Engineer: The target is a carrier domain-containing protein from Paenibacillus: MNTSRRDMVWKSMKRILAGCGAEESVLTEESCIGDPELELSSVRFIHAMVELENAFDVELDVRNIWNGDRRPLSELLNYIEAALQEAGS

The starting binder is a nanobody: ELQLVESGGGLVQAGGSLTVSCAASGFDISKNIMGWSRQAPGKERELVAAIFRAGVIAYADTVKGRFTISRDNAKNTLYLQMNSLKPEDTAMYYCAKLVGGSGSGSDYWGQGTQVTVSG

Predicted structure:
């Protein structure tokens, strides 16, 4: 696993979430979508997922990410990283 | 060239239903994130529903349970079924190809179709 690629993906994820209203300074890989400190409304969440899907050219299962179950951002990060590695870049 | 043509808007009584349509050309809606936004007079445009490439659907909380987004990939057409309409739903409704960027400023959208809900 190339840790510099993971760090690049994580940095981009934080930037996109912050652009949609999340407070970047409190984001960790263990943060969960729906945590109150993230301050993501349903519209902001949809915008963030659109931006992530297009930025990384991956298909996101947004229902699995925001369905009432608390899921850490590390799971989304792992998913994106795996999808990028399968593309061979 | 990309074209999005909305239709089906009109005047409807509060509590009523209306379906708006969007005919897309120049691209395949099944390979893109599509959505519906609306803009009421004097307000910013807001996204109300999106359908992602895999067919997964998300709604803004203000319309969840009342609105249904769908697509017919064979006709390259997007729909928004609106039920239990309220005067607050009065707006110009825009079909959008959602491409990213904060605030949907880089999205492509059509001319809109007016929906007016009288109480």
């Amino acid at each position: 696993m190339n840790t510099s690629r993971r760090d690049m993906v994580w940095k981009s994820m934080k930037r996109i979430l912050a652009g949609c209203g999340a407070e970047e300074s409190v984001l960790t890989e263990e943060s969960c979508i729906g945590d109150p400190e993230l301050e993501l409304s349903s519209v902001r969440f949809i915008h963030a997922m659109v931006e992530l899907e297009n930025a990384f050219d991956v298909e996101l299962d947004v229902r699995n990410i925001w369905n009432g179950d608390r899921r850490p951002l590390s799971e989304l990060l792992n998913y994106i990283e795996a999808a990028l590695q399968e593309a061979g870049s | 060239e990309l074209q999005l043509v909305e239709s089906g808007g009109g005047l409807v009584q509060a509590g009523g239903s209306l379906t708006v349509s969007c005919a897309a050309s120049g691209f395949d809606i099944s390979k893109n994130i599509m959505g519906w936004s609306r803009q009421a007079p004097g307000k910013e445009r807001e996204l109300v529903a999106a359908i992602f490439r895999a067919g997964v659907i998300a709604y803004a909380d203000t319309v969840k349970g009342r609105f249904t987004i769908s697509r017919d990939n064979a006709k390259n057409t997007l729909y928004l079924q609106m039920n239990s309409l309220k005067p607050e739903d009065t707006a110009m409704y825009y079909c959008a190809k959602l491409v990213g960027g904060s605030g949907s400023g880089s999205d492509y959208w059509g001319q809109g179709t007016q929906v007016t809900v009288s109480g």

Where do they meet?

Analyst: At a largely helical site, where target Ile46, Met49, Val50 and Val62 form a nonpolar patch beside acidic Glu53 and Asp57. The binder's CDR2 covers much of it, with CDR3 reaching target Asn54. Numbering is sequential along each chain, not by antibody convention. All structures and binding effects here are computed, not measured.

Engineer: Binder Arg53 forms salt bridges with target Glu53 and Asp57, and binder Val56 rests against target Val62 and Arg63. What happens to binding with arginine 53 to phenylalanine plus valine 56 to threonine?

Analyst: Predicted binding decreases sharply, with no reliable pose. Losing the charge pairing is a plausible cause, though the mutations aren't separated.

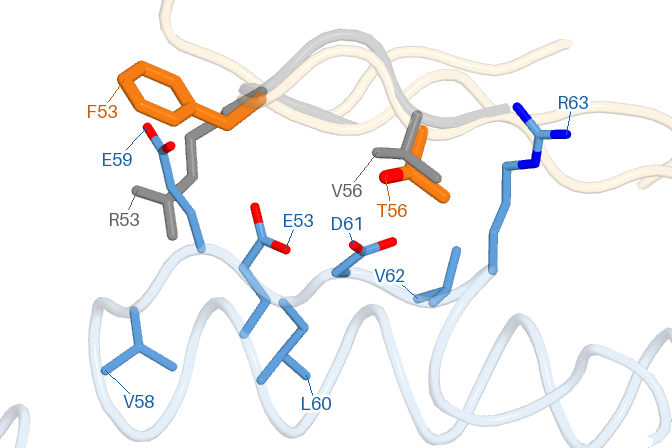
Arginine 53 to phenylalanine and valine 56 to threonine, overlaid on the reference pose near target Glu53 and Val62, with old side chains gray, new ones orange and target residues blue. Only one of the repeated predictions is pictured each time, with dashes for its possible hydrogen bonds; the description keeps to bonds found in a majority of the models.

Engineer: What's the outcome of alanine 58 to leucine with serine 102 to tyrosine? The alanine touches target Ile46, and the serine grazes target Gly19 and Glu51.

Analyst: A predicted improvement, so this mutant becomes the reference. The leucine reaches target Phe45, Ile46 and Val62, and the tyrosine meets target Cys20, Arg44 and His47. Either larger side chain may help by burying more surface.

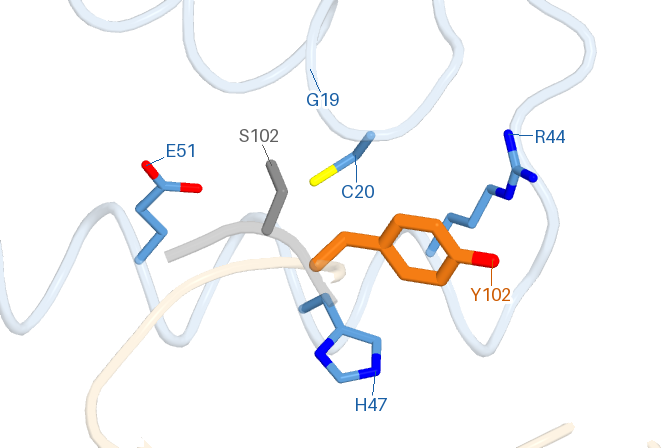
Serine 102 to tyrosine, near target Cys20, Arg44 and His47.

Engineer: Binder Phe52 lies on target Met49 and Val50, next to those salt bridges. Is the effect of phenylalanine 52 to arginine plus arginine 53 to leucine positive, negative or null?

Analyst: Strongly negative in the prediction, and no convincing complex emerges. The pair probably puts charge on the nonpolar patch while withdrawing it from the acidic edge.

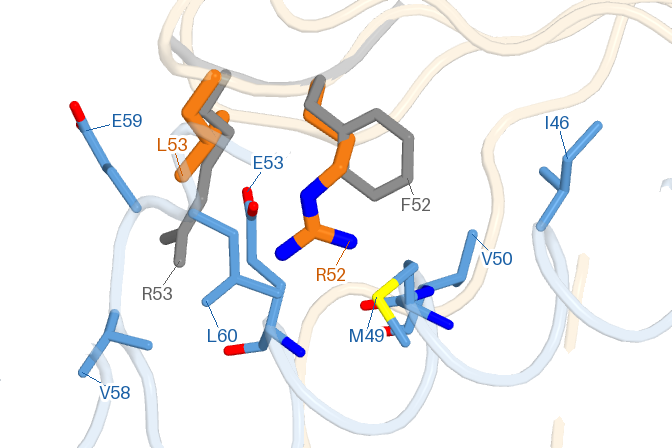
Phenylalanine 52 to arginine and arginine 53 to leucine, overlaid on the reference pose near target Met49, Val50 and Glu53.

Engineer: Tighter or looser after valine 56 to serine? The valine sits against target Asp61, Val62 and Arg63.

Analyst: Tighter, as modelled, and this becomes the reference. The serine hydrogen-bonds to target Asp61 and the backbone of target Val62, suggesting that a small hydroxyl suits this polar rim.

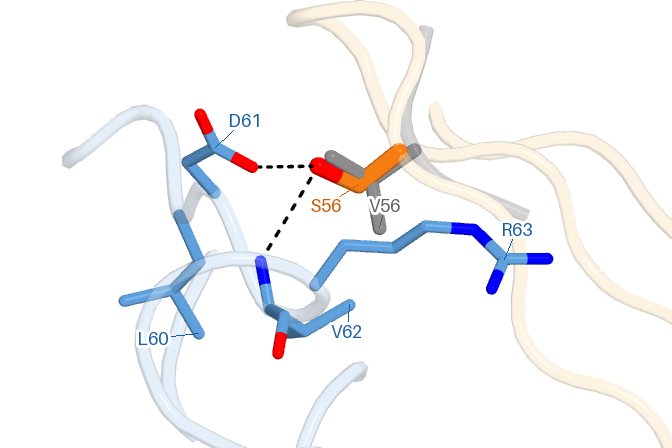
Valine 56 to serine, beside target Asp61, Val62 and Arg63.

Engineer: Does changing that serine 56 to threonine, with leucine 58 to aspartate, weaken the interaction? The leucine contacts target Phe45, Ile46, Met49 and Val62.

Analyst: Yes, it is predicted to weaken greatly, leaving no dependable pose. Burying a carboxylate among nonpolar residues is likely costly, and the threonine may contribute.

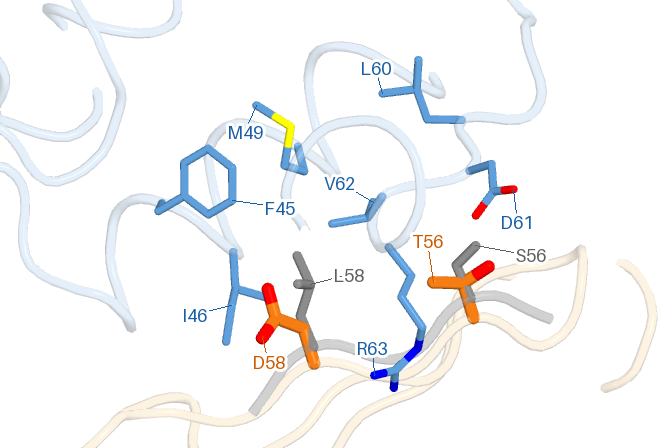
Serine 56 to threonine and leucine 58 to aspartate, near target Phe45, Ile46 and Asp61.

Engineer: Binder Leu98 touches target Val50, and its backbone hydrogen-bonds to target Asn54. Does leucine 98 to asparagine make a weaker binder?

Analyst: Yes, much weaker by prediction. The asparagine bonds to target Asn54 but leaves target Val50. Binder Gly100 gains a backbone bond to target His47, while binder Arg53 and Val99 lose theirs to target Glu53 and Asn54. The leucine's packing may hold the loop in place.

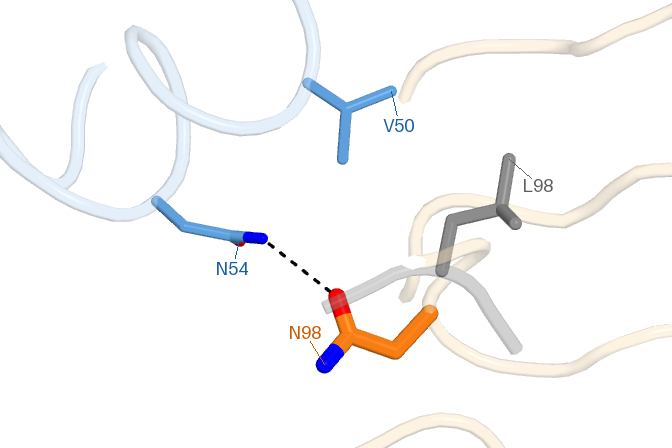
Leucine 98 to asparagine, near target Val50 and Asn54.

Engineer: What happens with aspartate 28 to threonine, at a CDR1 position with no lasting target contact?

Analyst: Predicted binding stays about level, and the reference stands. The threonine also makes no lasting contact, which probably explains it. Binder Ser56 trades its bond to target Asp61 for one to the backbone of target Leu60.

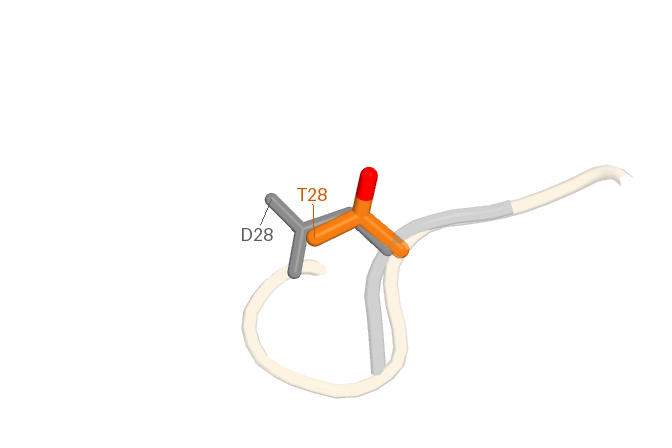
Aspartate 28 to threonine, with no target residue near enough to draw.

Engineer: What's the outcome of leucine 98 to arginine, again replacing the side chain on target Val50?

Analyst: A predicted reduction. The arginine keeps the backbone bond to target Asn54 and bonds to target His47, but apparently that doesn't repay the lost nonpolar contact. Binder Tyr102 also leaves target Cys20 and Arg44.

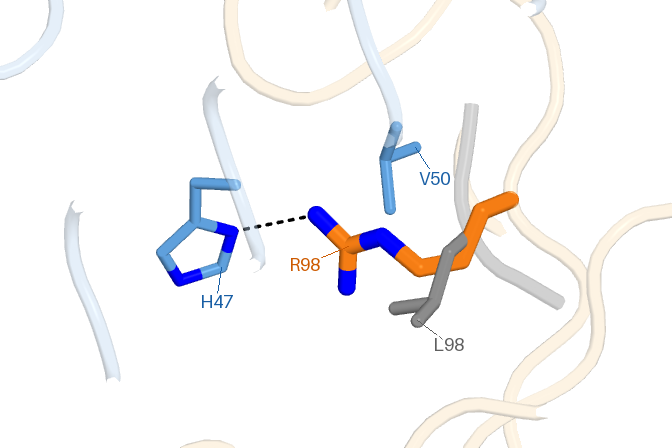
Leucine 98 to arginine, near target His47 and Val50.

Engineer: Binder Phe52 covers target Met49, Val50, Glu53 and Val62, and binder Tyr102 meets target Cys20, Arg44 and His47. Is phenylalanine 52 to asparagine plus tyrosine 102 to glutamine positive, negative or null?

Analyst: Heavily negative, as computed, with no trustworthy placement. Replacing both rings with amides probably removes too much packing, though neither can be blamed alone.

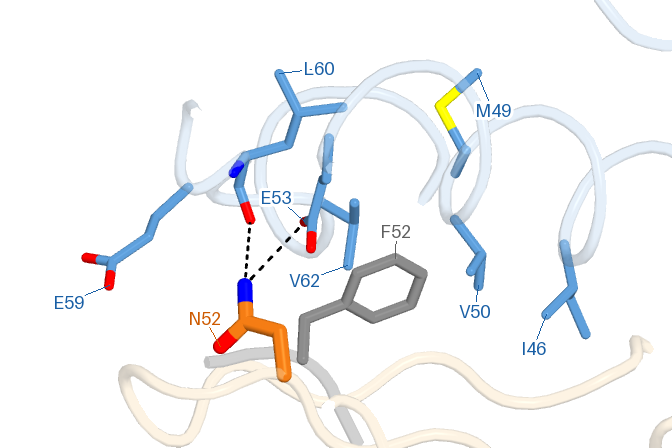
Phenylalanine 52 to asparagine, near target Met49, Val50 and Val62.

Engineer: Tighter or looser after leucine 98 to asparagine with valine 99 to proline? Both original backbones bond to target Asn54, and the leucine touches target Val50.

Analyst: Looser, in the prediction. The asparagine only skims those residues, while the backbone of binder Pro99, Gly100 and Gly101 bonds to target His47. Binder Tyr102 moves from target Arg44 and His47 to target Gly19, so CDR3 seems to settle less favorably.

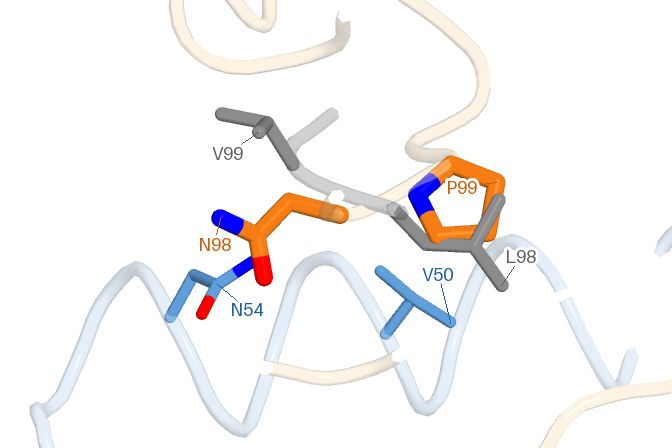
Leucine 98 to asparagine and valine 99 to proline, near target Val50 and Asn54.

Engineer: Binder Ala50 in CDR2 only brushes target Ile46. Does alanine 50 to methionine weaken the interaction?

Analyst: Yes, the predicted weakening is severe. There is no credible pose to explain it, but a long side chain may simply not fit.

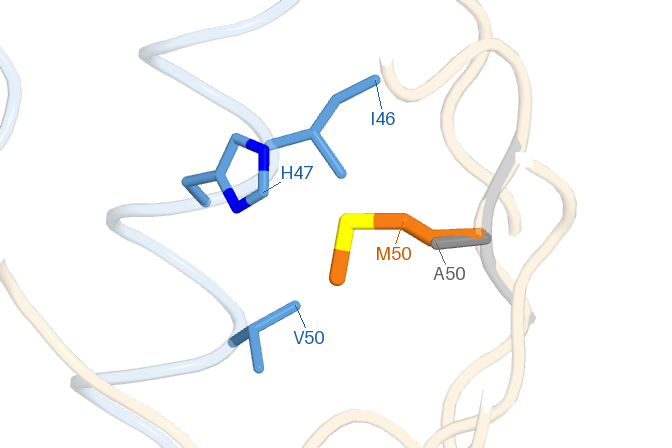
Alanine 50 to methionine, overlaid on the reference pose near target Ile46, His47 and Val50.

Engineer: Back at the pair facing target Val50 and Asn54, does leucine 98 to histidine plus valine 99 to glutamine make a weaker binder?

Analyst: Yes, far weaker as modelled. The histidine still touches target Val50, but both backbone bonds to target Asn54 disappear, which may be the main cost. Binder Ser56 and Tyr102 also lose some packing.

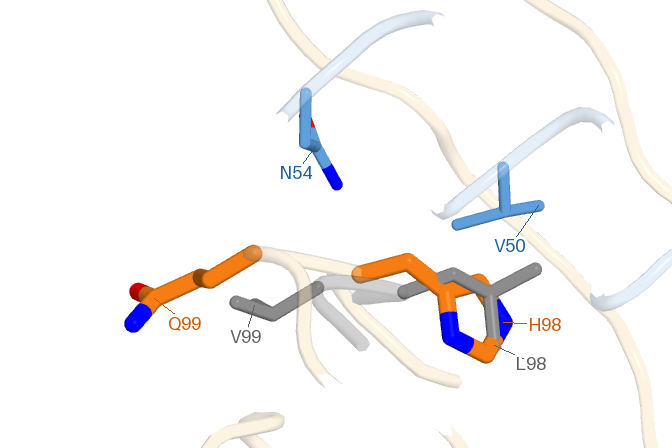
Leucine 98 to histidine and valine 99 to glutamine, near target Val50 and Asn54.

Engineer: What happens with isoleucine 57 to alanine and glycine 101 to arginine? The isoleucine has no stable contact, and the glycine's backbone bonds to target Glu51.

Analyst: Predicted binding increases, making this mutant the reference. The arginine keeps that bond and adds a salt bridge to target Glu51, while the alanine grazes target Val62. Binder Tyr102 leaves target Cys20 and gains target Ile16, Glu51 and Ala55. These gains plausibly outweigh binder Leu98 losing its backbone bond and binder Ser56 losing packing against target Val62, though neither mutation is isolated.

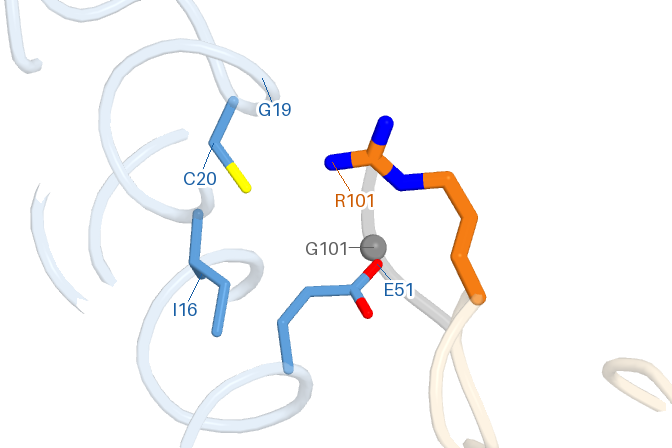
Glycine 101 to arginine near target Glu51, with the previous binder overlaid on the new pose.

Engineer: What's the outcome of alanine 57 to arginine plus leucine 98 to isoleucine, at the positions beside target Val62 and Val50, respectively?

Analyst: A computed reduction. The isoleucine retains target Val50, but the arginine approaches target Arg63, suggesting repulsion. Binder Phe52 also loses target Val62, and binder Arg53 its backbone bond to target Glu53.

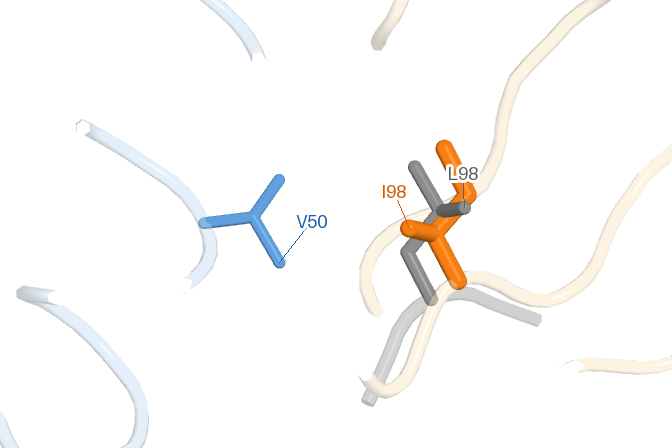
Leucine 98 to isoleucine, beside target Val50.

Engineer: Is leucine 58 to arginine positive, negative or null? The leucine nestles among target Phe45, Ile46, Met49 and Val62.

Analyst: Very negative for predicted affinity. The arginine loses target Met49, keeps the others, and touches target Trp66, bonding to its backbone. The cost of charge in nonpolar surroundings likely exceeds that gain.

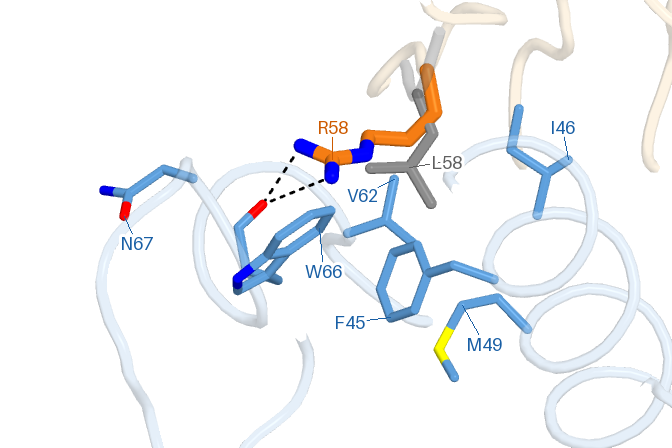
Leucine 58 to arginine, near target Phe45, Met49 and Trp66.

Engineer: Tighter or looser after arginine 53 to threonine with valine 99 to arginine? Binder Arg53 pairs with target Glu53 and Asp57 and bonds to the backbone of target Val58, while the valine's backbone holds target Asn54.

Analyst: Looser, by prediction. Binder Arg99 preserves its backbone bond, and the threonine hydrogen-bonds to target Glu53. The missing salt bridges and shorter reach are the likeliest explanation.

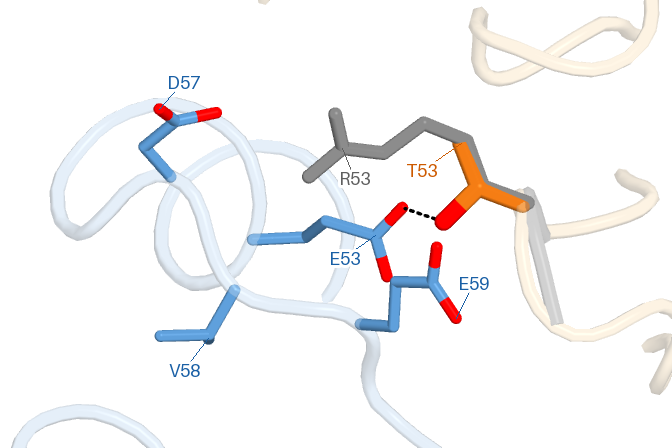
Arginine 53 to threonine, near target Glu53, Asp57 and Val58.

Engineer: Does phenylalanine 52 to arginine plus glycine 103 to isoleucine make a weaker binder? The ring spans target Met49, Val50, Glu53 and Val62, and the glycine just reaches target Asn54.

Analyst: Yes, it is expected to be much weaker, with no clear bound arrangement. Charge on the nonpolar patch is again suspect, although losing glycine's flexibility could also matter.

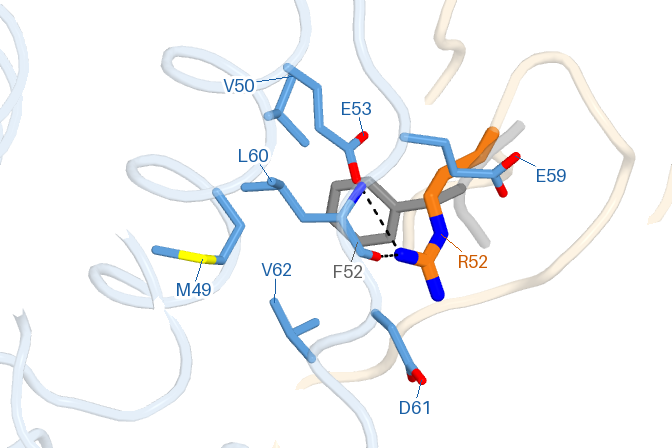
Phenylalanine 52 to arginine, near target Met49, Val50 and Val62.

Engineer: Which design is best overall?

Analyst: The one carrying valine 56 to serine, isoleucine 57 to alanine, alanine 58 to leucine, glycine 101 to arginine and serine 102 to tyrosine: ELQLVESGGGLVQAGGSLTVSCAASGFDISKNIMGWSRQAPGKERELVAAIFRAGSALYADTVKGRFTISRDNAKNTLYLQMNSLKPEDTAMYYCAKLVGRYGSGSDYWGQGTQVTVSG

Its predicted binding is far better than the start's, with moderate confidence in the interface.

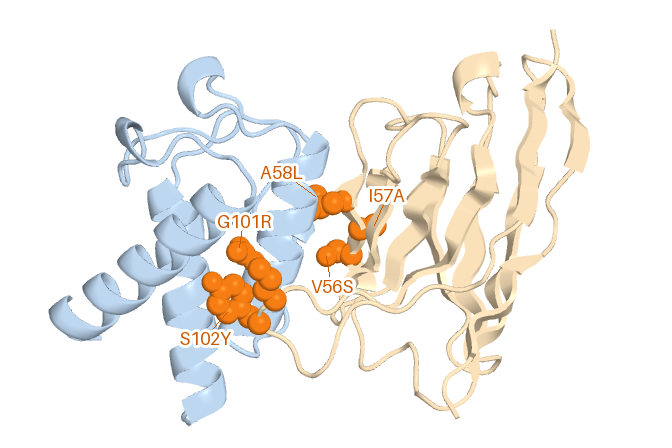
The final complex, with the target pale blue, the binder pale orange and side chains differing from the start as orange spheres.

Engineer: What does this target want from a binder?

Analyst: The predictions favor a nonpolar center, with binder Phe52, Leu58 and Leu98 over target Phe45, Ile46, Met49, Val50 and Val62, flanked by binder Ile33 and Leu47. Around it they favor positive charge, with binder Arg53 facing target Glu53 and Asp57, and probably binder Arg101 facing target Glu51. A small hydroxyl suits binder position 56, and binder Val99 supplies a backbone bond to target Asn54. Binder Tyr102 appears useful too, finally bonding to target Arg15 and lying against target Ile16, Glu51 and Ala55.

On the binder, the predictions argue against bulk at 50, charged or polar replacements at 52, 58 and 98, giving up arginine at 53, and possibly positive charge at 57. The evidence for 52, 53, 57, 101 and 102 comes only from paired mutations, so those preferences are less certain.